User: The target is a bacterial phosphoesterase.

Target sequence: MARHEPLTPRSAPILTVGVLSDTHGHLYPRVLQLLQGVDHIVHAGDVGAPQVLTALRAIAPVTAVRGNCDHEAWAANLPVQAEVEVGGVRIVVAHVAPRAGAGDDETPVVLVSGHSHLAAVEQRGGTLALNPGSAGPRRFGRPRTIARLEIRMPAADGPPEKPRTTAEIVPAEE

Starting minibinder: QDEYADYSREDFIIIIEVLLNGFSEKYKDSRRFRRLRRRAERVIRDGTREEAKEVALEMMDLLDELMSQ

In silico complex, binder last:
């Protein structure tokens, strides 16, 4: 089997998105360590301080939304809902009740929410619903978490396929 | 109220290292950033918890300002 010159497509790439929420102004080093190497970061609101976004932007590009506690002037430019496309997947984020409209079977959708501090991953047909839990101060009995979203793109020289998404809740305890 | 009261020296060092890794190339031509980076490198080596906290906070403030330009 002859290989093409260096322009031969590589194996299907995997893109990773770090997903977190409800930091409430705190920058826990374990959270930052778990985010190292991701291709994009999504913050689902209640950021709490601009320094949180500064630190996250040191790691990867950030899509962030305003939570119900983000009232100060620095947060005025945070949208209530945002959308980013990563690896052919639409990621739609809002602190409460993100809206993507009716999805089509051609474009996978991930809906990201925060607010409840309750981590969850749920497949709803062609839509993956994701709450990363809280990356901020712990309440009694609740662990600090983030989520890691993997997007597996189809091979460039293979049959046309949709990207596949999987998500994992990741404990961010010391 | 100190939102960082339970952060150790090592916690602040991790924050500083994340910021340096992410922004040193981008802001290598900023005199203010270079000065703070040298201070950060000294603090990583020999600094107290309080010095590491100061550098981490100053670096985040400076980077926020630089990104706003």
């Amino acid at each position: 089997m002859a290989r093409h010159e260096p322009l031969t497509p590589r194996s299907a790439p995997i893109l990773t998105v770090g997903v977190l929420s409800d930091t409430h102004g705190h920058l826990y080093p374990r959270v930052l360590q778990l985010l190292q190497g991701v291709d994009h970061i999504v913050h689902a609101g209640d950021v709490g301080a601009p320094q949180v976004l500064t630190a996250l932007r040191a790691i990867a590009p950030v899509t962030a939304v305003r939570g119900n506690c983000d009232h100060e002037a620095w947060a005025a430019n945070l949208p209530v809902q945002a959308e980013v496309e990563v690896g052919g997947v639409r990621i739609v984020v809002a602190h409460v009740a993100p809206r993507a409209g009716a999805g089509d079977d051609e474009t996978p959708v991930v809906l990201v929410s925060g607010h409840s501090h309750l981590a969850a991953v749920e497949q709803r047909g062609g839509t993956l619903a994701l709450n990363p839990g809280s990356a901020g101060p712990r309440r009694f009995g609740r662990p600090r978490t983030i989520a890691r979203l993997e997007i597996r793109m189809p091979a460039a020289d293979g049959p046309p396929e949709k990207p596949r998404t999987t998500a994992e809740i990741v404990p961010a305890e010391e | 109220q100190d939102e960082y009261a339970d952060y150790s020296r090592e916690d602040f060092i991790i924050i500083i290292e994340v910021l340096l890794n992410g922004f040193s190339e981008k802001y290598k031509d900023s005199r203010r950033f270079r000065r703070l980076r040298r201070r950060a490198e000294r603090v990583i080596r020999d600094g107290t918890r309080e010095e590491a906290k100061e550098v981490a906070l100053e670096m985040m403030d400076l980077l926020d300002e630089l990104m706003s330009q």

Model: All structures and outcomes here come from a structural model, so they are plausible predictions that no measurement has verified.

User: What happens with aspartate in place of the binder's Ile14?

Model: The predicted effect is strongly negative. Ile14, on the binder's first helix, rests against target Pro29 and Gln33, and with aspartate the model cannot place the binder reliably. A short, charged side chain is probably a poor cover for proline's nonpolar ring. The starting design remains the incumbent, the best so far.

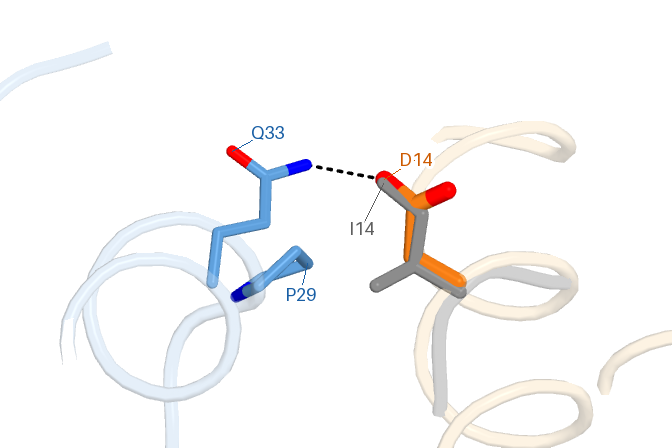
Aspartate in place of Ile14 near target Pro29 and Gln33, with the old side chain gray, the new one orange and target residues blue. The close-ups each come from a single predicted structure, whose polar contacts are dashed; the discussion ignores those that don't recur across predictions.

User: And glutamine in place of Asp64?

Model: This is expected to enhance affinity. Asp64, on the binder's third helix, only grazes target Thr54, whereas glutamine lies against both Thr54 and Pro50. Its extra length and lack of charge plausibly suit these uncharged residues. This mutant becomes the incumbent.

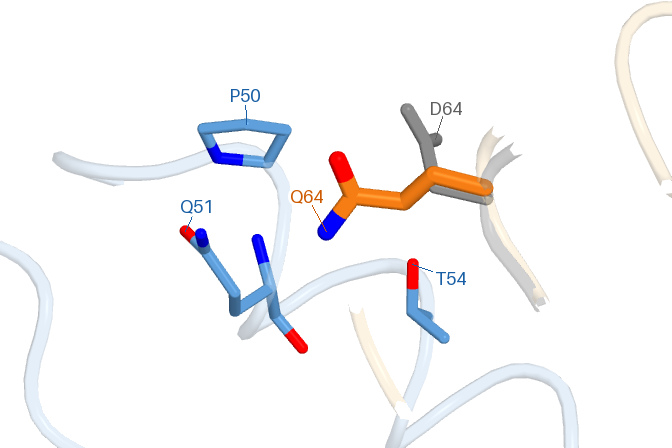
Glutamine in place of Asp64, with target Pro50, Gln51 and Thr54.

User: What about methionine in place of Phe23?

Model: It is computed to be unfavorable. The phenylalanine, on the first helix, leans on target Arg57 and Ala58, but methionine finds no lasting partner. Binder Leu63 and Met67 pick up Ala58 and Arg57 respectively, while Gln64 loses Pro50 and Thr54. A flat ring seems to hold this surface better than a flexible chain, and Phe23 stays.

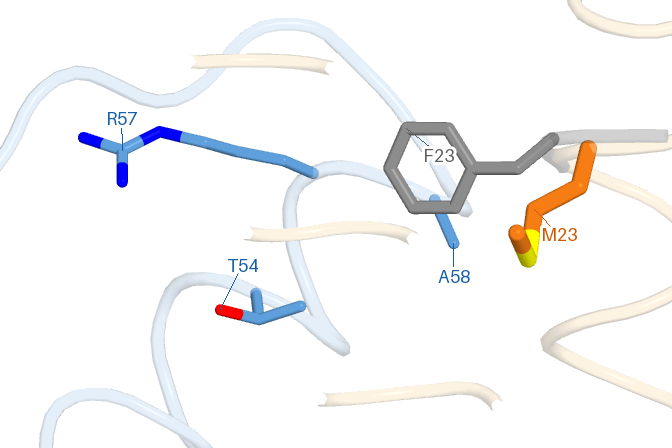
Methionine in place of Phe23, beside target Thr54, Arg57 and Ala58.

User: Suppose alanine goes in place of Val18 and proline in place of Gln64.

Model: Together they are expected to reduce affinity sharply, and no dependable complex emerges. Binder Val18 touches target Ile59, which the smaller alanine may not reach, and proline tends to disrupt helices like the one carrying Gln64. Either could be responsible, and neither is kept.

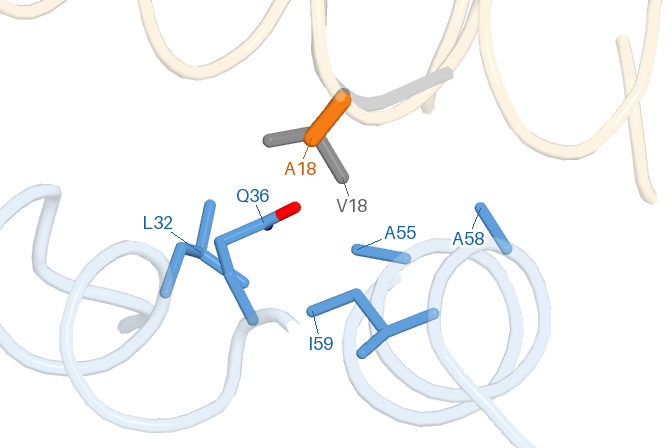
Alanine in place of Val18, facing target Leu32, Gln36, Ala55, Ala58 and Ile59.

User: How does alanine in place of Gly22 fare?

Model: The predicted effect is large and negative. Gly22, on the binder's first helix, just brushes target Ala58, and the mutant has no trustworthy docked position. The surfaces may approach too closely here to admit even a methyl group. Glycine stays.

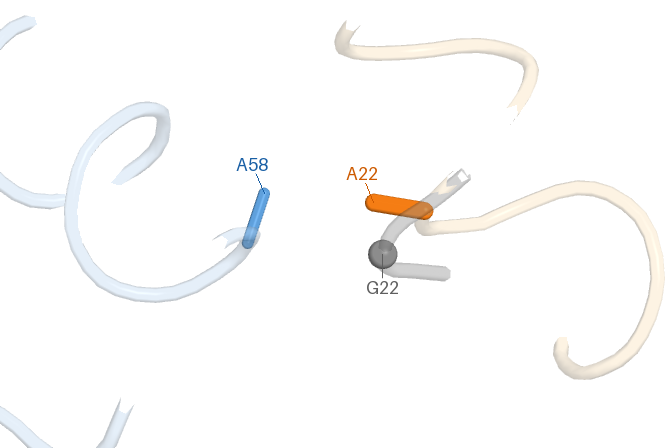
Alanine in place of Gly22, opposite target Ala58.

User: Next, glutamine in place of Tyr7 with leucine in place of Gln64?

Model: That pair is computed to be highly unfavorable. Tyr7, in a binder loop, hydrogen-bonds to the backbone of target Leu27 and lies against Leu27 and Tyr28. Glutamine keeps the bond but loses the packing, while Leu64 keeps Pro50 but loses Thr54.

Elsewhere, binder Asp6 gains Tyr28 and Val18 gains Leu32, but Ile14 leaves Gln33 and Met60 leaves Leu27. The missing ring may matter, though the two replacements cannot be separated. The incumbent stands.

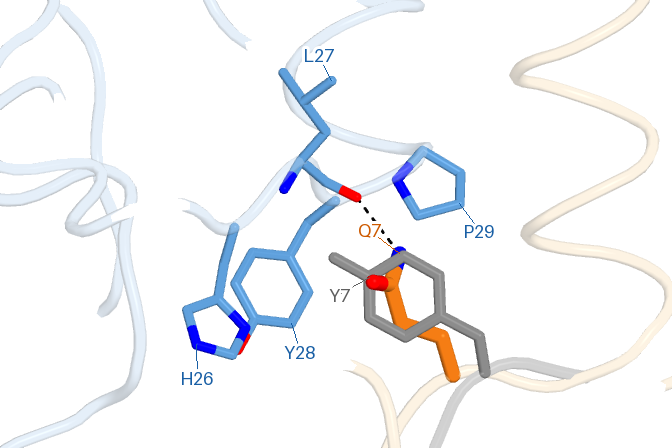
Glutamine in place of Tyr7, alongside target His26, Leu27, Tyr28 and Pro29.

User: What of valine in place of Gly22 plus glutamate in place of Gln64?

Model: Affinity is expected to be greatly reduced, and the binding arrangement becomes uncertain. Valine is bulkier than the alanine already tried opposite target Ala58, so crowding is a reasonable guess. Glutamate also returns a negative charge to the spot by target Pro50 and Thr54, but its share is unknown. Both are dropped.

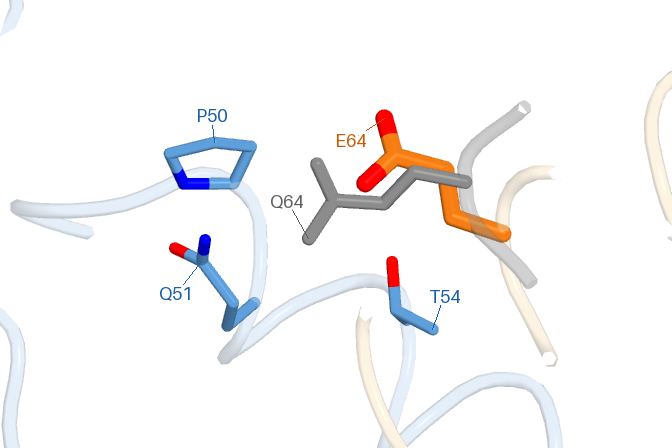
Glutamate in place of Gln64, near target Pro50, Gln51 and Thr54.

User: And leucine in place of both Tyr7 and Asp11?

Model: The predicted effect is very negative, with no reliable placement of the binder. Leucine lacks the ring and hydroxyl that Tyr7 offers target Leu27 and Tyr28. Binder Asp11, on the first helix, touches target Pro29, and this pairing cannot show whether leucine alone would be tolerated there. The incumbent is unchanged.

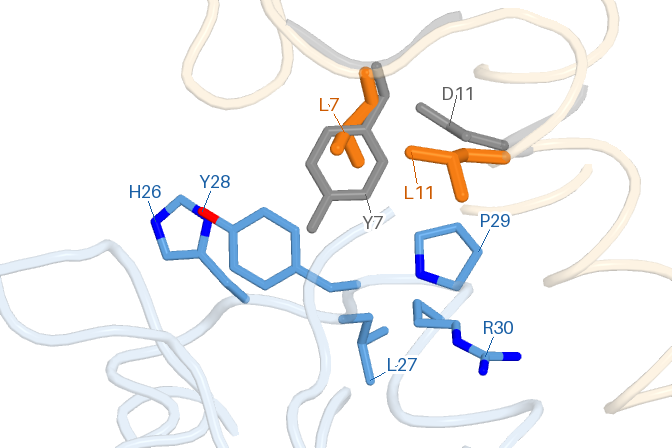
Leucine in place of Tyr7 and Asp11, with the mutant laid onto the earlier design's pose by target His26, Leu27, Tyr28, Pro29 and Arg30.

User: How about serine in place of Gly22?

Model: Serine is computed to be strongly unfavorable, and the model again settles on no convincing complex. Small polar and small nonpolar side chains both do badly facing target Ala58, which points to lack of room, though some backbone preference for glycine is also possible. Gly22 is retained.

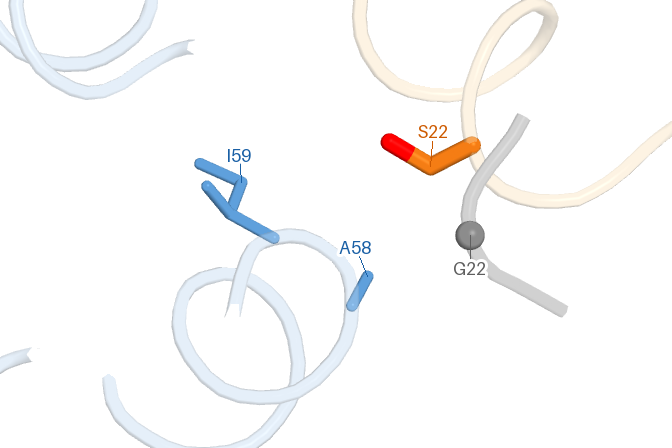
Serine in place of Gly22, with target Ala58 and Ile59.

User: What do proline in place of Glu3 and tyrosine in place of Phe23 do?

Model: Their predicted effect is positive. Tyrosine preserves the ring's contacts with target Arg57 and Ala58, and also meets Thr54 and hydrogen-bonds to its backbone, as an added hydroxyl allows. In the binder's opening loop, Pro3 rests against target His26, where Glu3 makes a backbone hydrogen bond.

Binder Tyr7 also gains Pro29, while Gln64 slips off Thr54. The hydroxyl is an attractive explanation, but neither replacement is tested alone. Both enter the incumbent.

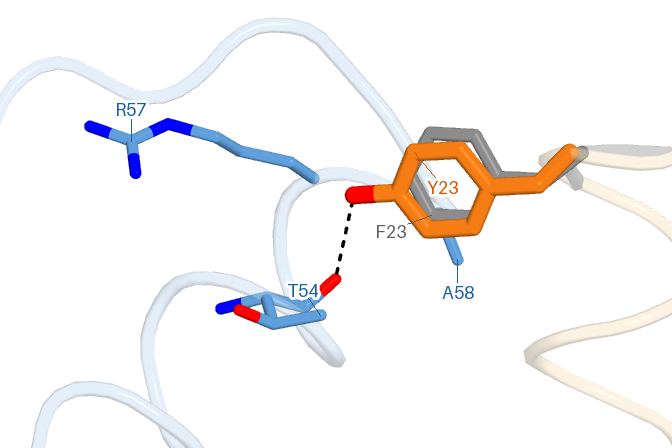
Tyrosine in place of Phe23, beside target Thr54, Arg57 and Ala58.

User: Now serine in place of Tyr4, along with tyrosine in place of Leu63?

Model: This mutant is expected to reduce affinity severely, and its docking is unresolved. In the incumbent, loop residue Tyr4 contacts target Leu27, and Leu63 on the third helix contacts target Thr54. Serine removes a broad surface and tyrosine may overfill its site, so either could hurt. Neither carries forward.

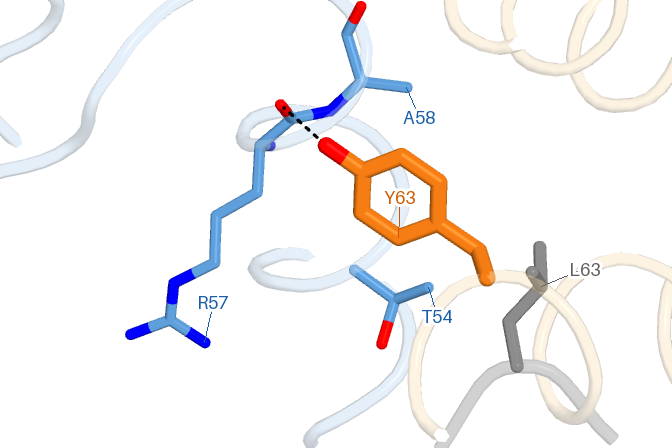
Tyrosine in place of Leu63, near target Thr54, Arg57 and Ala58.

User: And glutamate in place of Asp46, with isoleucine in place of Leu63?

Model: The combination is computed to be favorable. Binder position 46 is in a loop and makes no persistent target contact with either residue, while isoleucine meets target Thr54 just as leucine does. Binder Gln64 regains Thr54, but Met67 loses it and Leu19 loses Ala55. These contacts do not clearly explain the gain. This is the new incumbent, with both replacements.

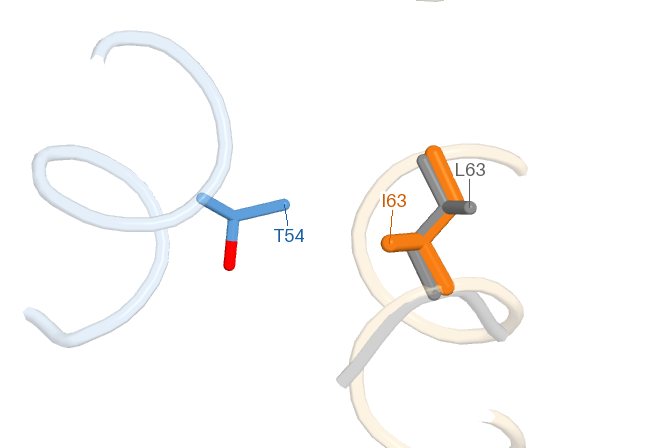
Isoleucine in place of Leu63, next to target Thr54.

User: What about tryptophan in place of Ile14 and serine in place of Gln64?

Model: The predicted effect is heavily negative, leaving no credible bound arrangement. Tryptophan may be too large for the site by target Pro29 and Gln33. Serine may be too short to stand in for Gln64, which now touches target Pro50 and Thr54 and hydrogen-bonds to the latter. The cause cannot be pinned on one, and the incumbent holds.

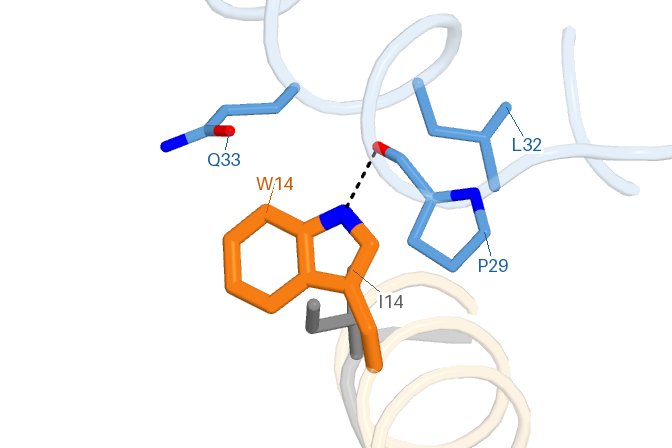
Tryptophan in place of Ile14, with target Pro29, Leu32 and Gln33.

User: How does glutamate in place of Tyr7 do?

Model: It is expected to reduce affinity. Glutamate still touches target Tyr28 and Pro29, but gives up tyrosine's packing against Leu27 and its hydrogen bonds to the backbone of Leu27 and Tyr28. Binder Met60 also loses Leu27.

The binder loop may partly compensate: Pro3 makes a backbone hydrogen bond with Tyr28, and Tyr4 meets His26 and bonds to the Leu27 backbone. Still, Tyr7 stays.

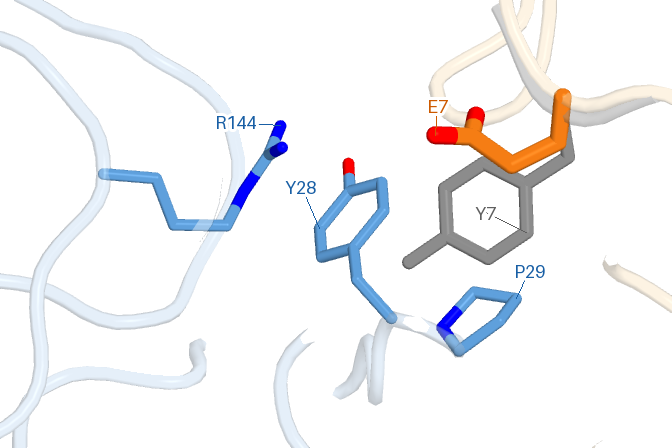
Glutamate in place of Tyr7, with the old binder laid onto the new pose near target Tyr28, Pro29 and Arg144.

User: And serine in place of Tyr7?

Model: That is computed to be markedly unfavorable. Serine keeps no stable hold on the target, and the only gain is a backbone hydrogen bond between binder Pro3 and target His26. A hydroxyl seems of little use here without the ring that carries it to the target and covers Leu27. The incumbent keeps its tyrosine.

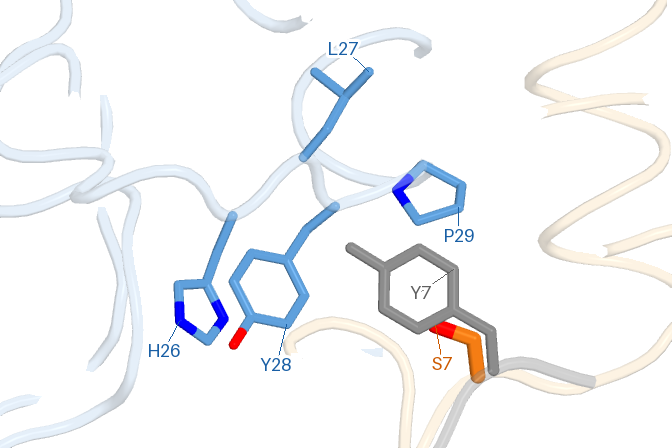
Serine in place of Tyr7, facing target His26, Leu27, Tyr28 and Pro29.

User: What happens with phenylalanine in place of Met60?

Model: Affinity is expected to be enhanced. From the third helix, methionine reaches target Leu27 and Gln51, and phenylalanine keeps both while adding Thr54 and Ala55. The broad ring probably fills the space between the target's loop and helix more completely. Binder Val18 also gains Leu32, though Gln64 loses Pro50. This mutant takes over as incumbent.

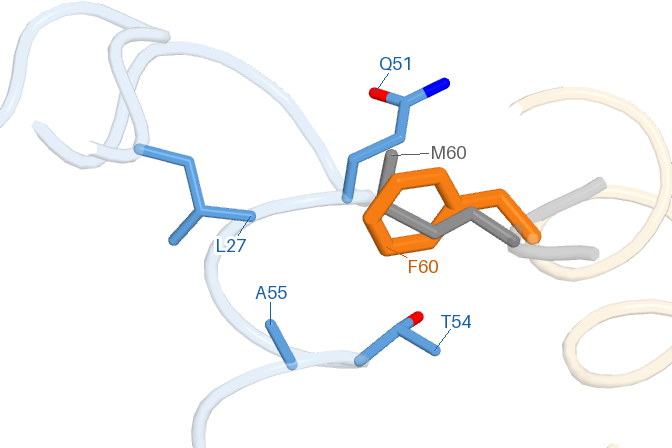
Phenylalanine in place of Met60, among target Leu27, Gln51, Thr54 and Ala55.

User: What about threonine in place of Ile14 and tyrosine in place of Leu57?

Model: The predicted effect is roughly neutral. Threonine, branched like isoleucine but smaller, keeps target Pro29 and loses Gln33. On the binder's third helix, Leu57 has no regular target contact, and tyrosine only skims Gln51. Binder Pro3 gains a backbone hydrogen bond with His26, while Tyr4 bonds to the Gly25 backbone and touches Leu27. Gains and losses may cancel, and the incumbent remains.

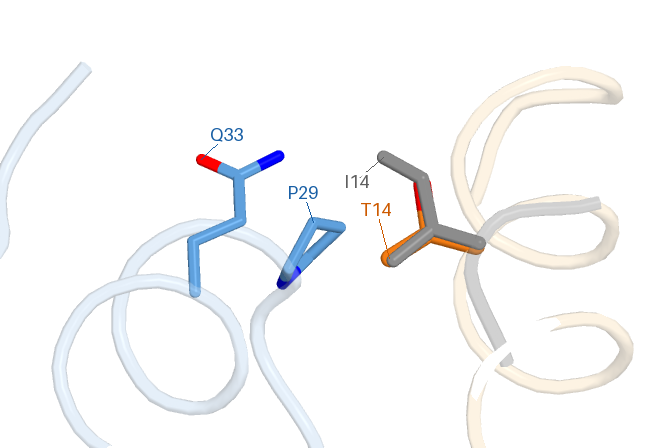
Threonine in place of Ile14, by target Pro29 and Gln33.

User: And threonine in place of Ile15 with tryptophan in place of Phe60?

Model: They are computed to be deeply unfavorable, and the model finds no secure fit. Ile15, on the first helix, lightly touches target Leu27 and Leu32, so threonine brings polarity to a nonpolar spot. Tryptophan may overfill the space Phe60 occupies. Either could account for the loss, and neither is adopted.

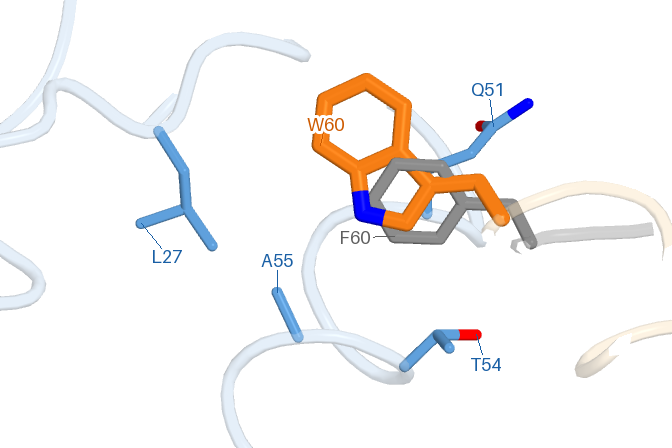
Tryptophan in place of Phe60, with target Leu27, Gln51, Thr54 and Ala55.

User: Which design comes out best, and what does this target want?

Model: The best is the incumbent carrying Pro3, Tyr23, Glu46, Phe60, Ile63 and Gln64. It is computed to be far more favorable than the start, with a confidently modelled interface.

Its sequence: QDPYADYSREDFIIIIEVLLNGYSEKYKDSRRFRRLRRRAERVIREGTREEAKEVALEMFDLIQELMSQ

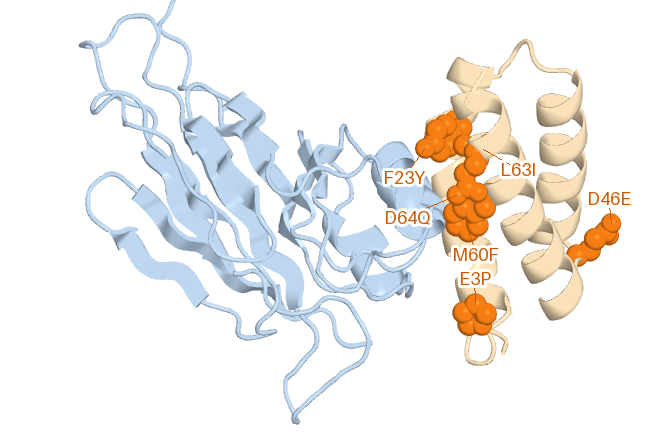
The whole final complex, with the target pale blue, the binder pale orange and the side chains that differ from the start as orange spheres.

The predictions favor tyrosine at binder position 7, covering target Leu27 and bonding to its backbone. Along the first helix, they retain Asp11 at target Pro29 and modest, branched nonpolar residues at 14 and 18, against Pro29, Leu32, Gln33 and Ile59. Position 22 appears to need glycine, and 23 an aromatic ring, with tyrosine able to bond to the target Thr54 backbone.

On the third helix, they favor phenylalanine at 60, spanning target Leu27, Gln51, Thr54 and Ala55, with isoleucine at 63 and neutral glutamine at 64 against Thr54. Support for Pro3, Tyr23, Glu46 and Ile63 comes only from paired replacements.

The predictions argue against any side chain at 22, aspartate at 14, and losing the rings at 7 or 23. Less certainly, since these come in pairs, they discourage tryptophan at 14 or 60, tyrosine at 63 and proline at 64.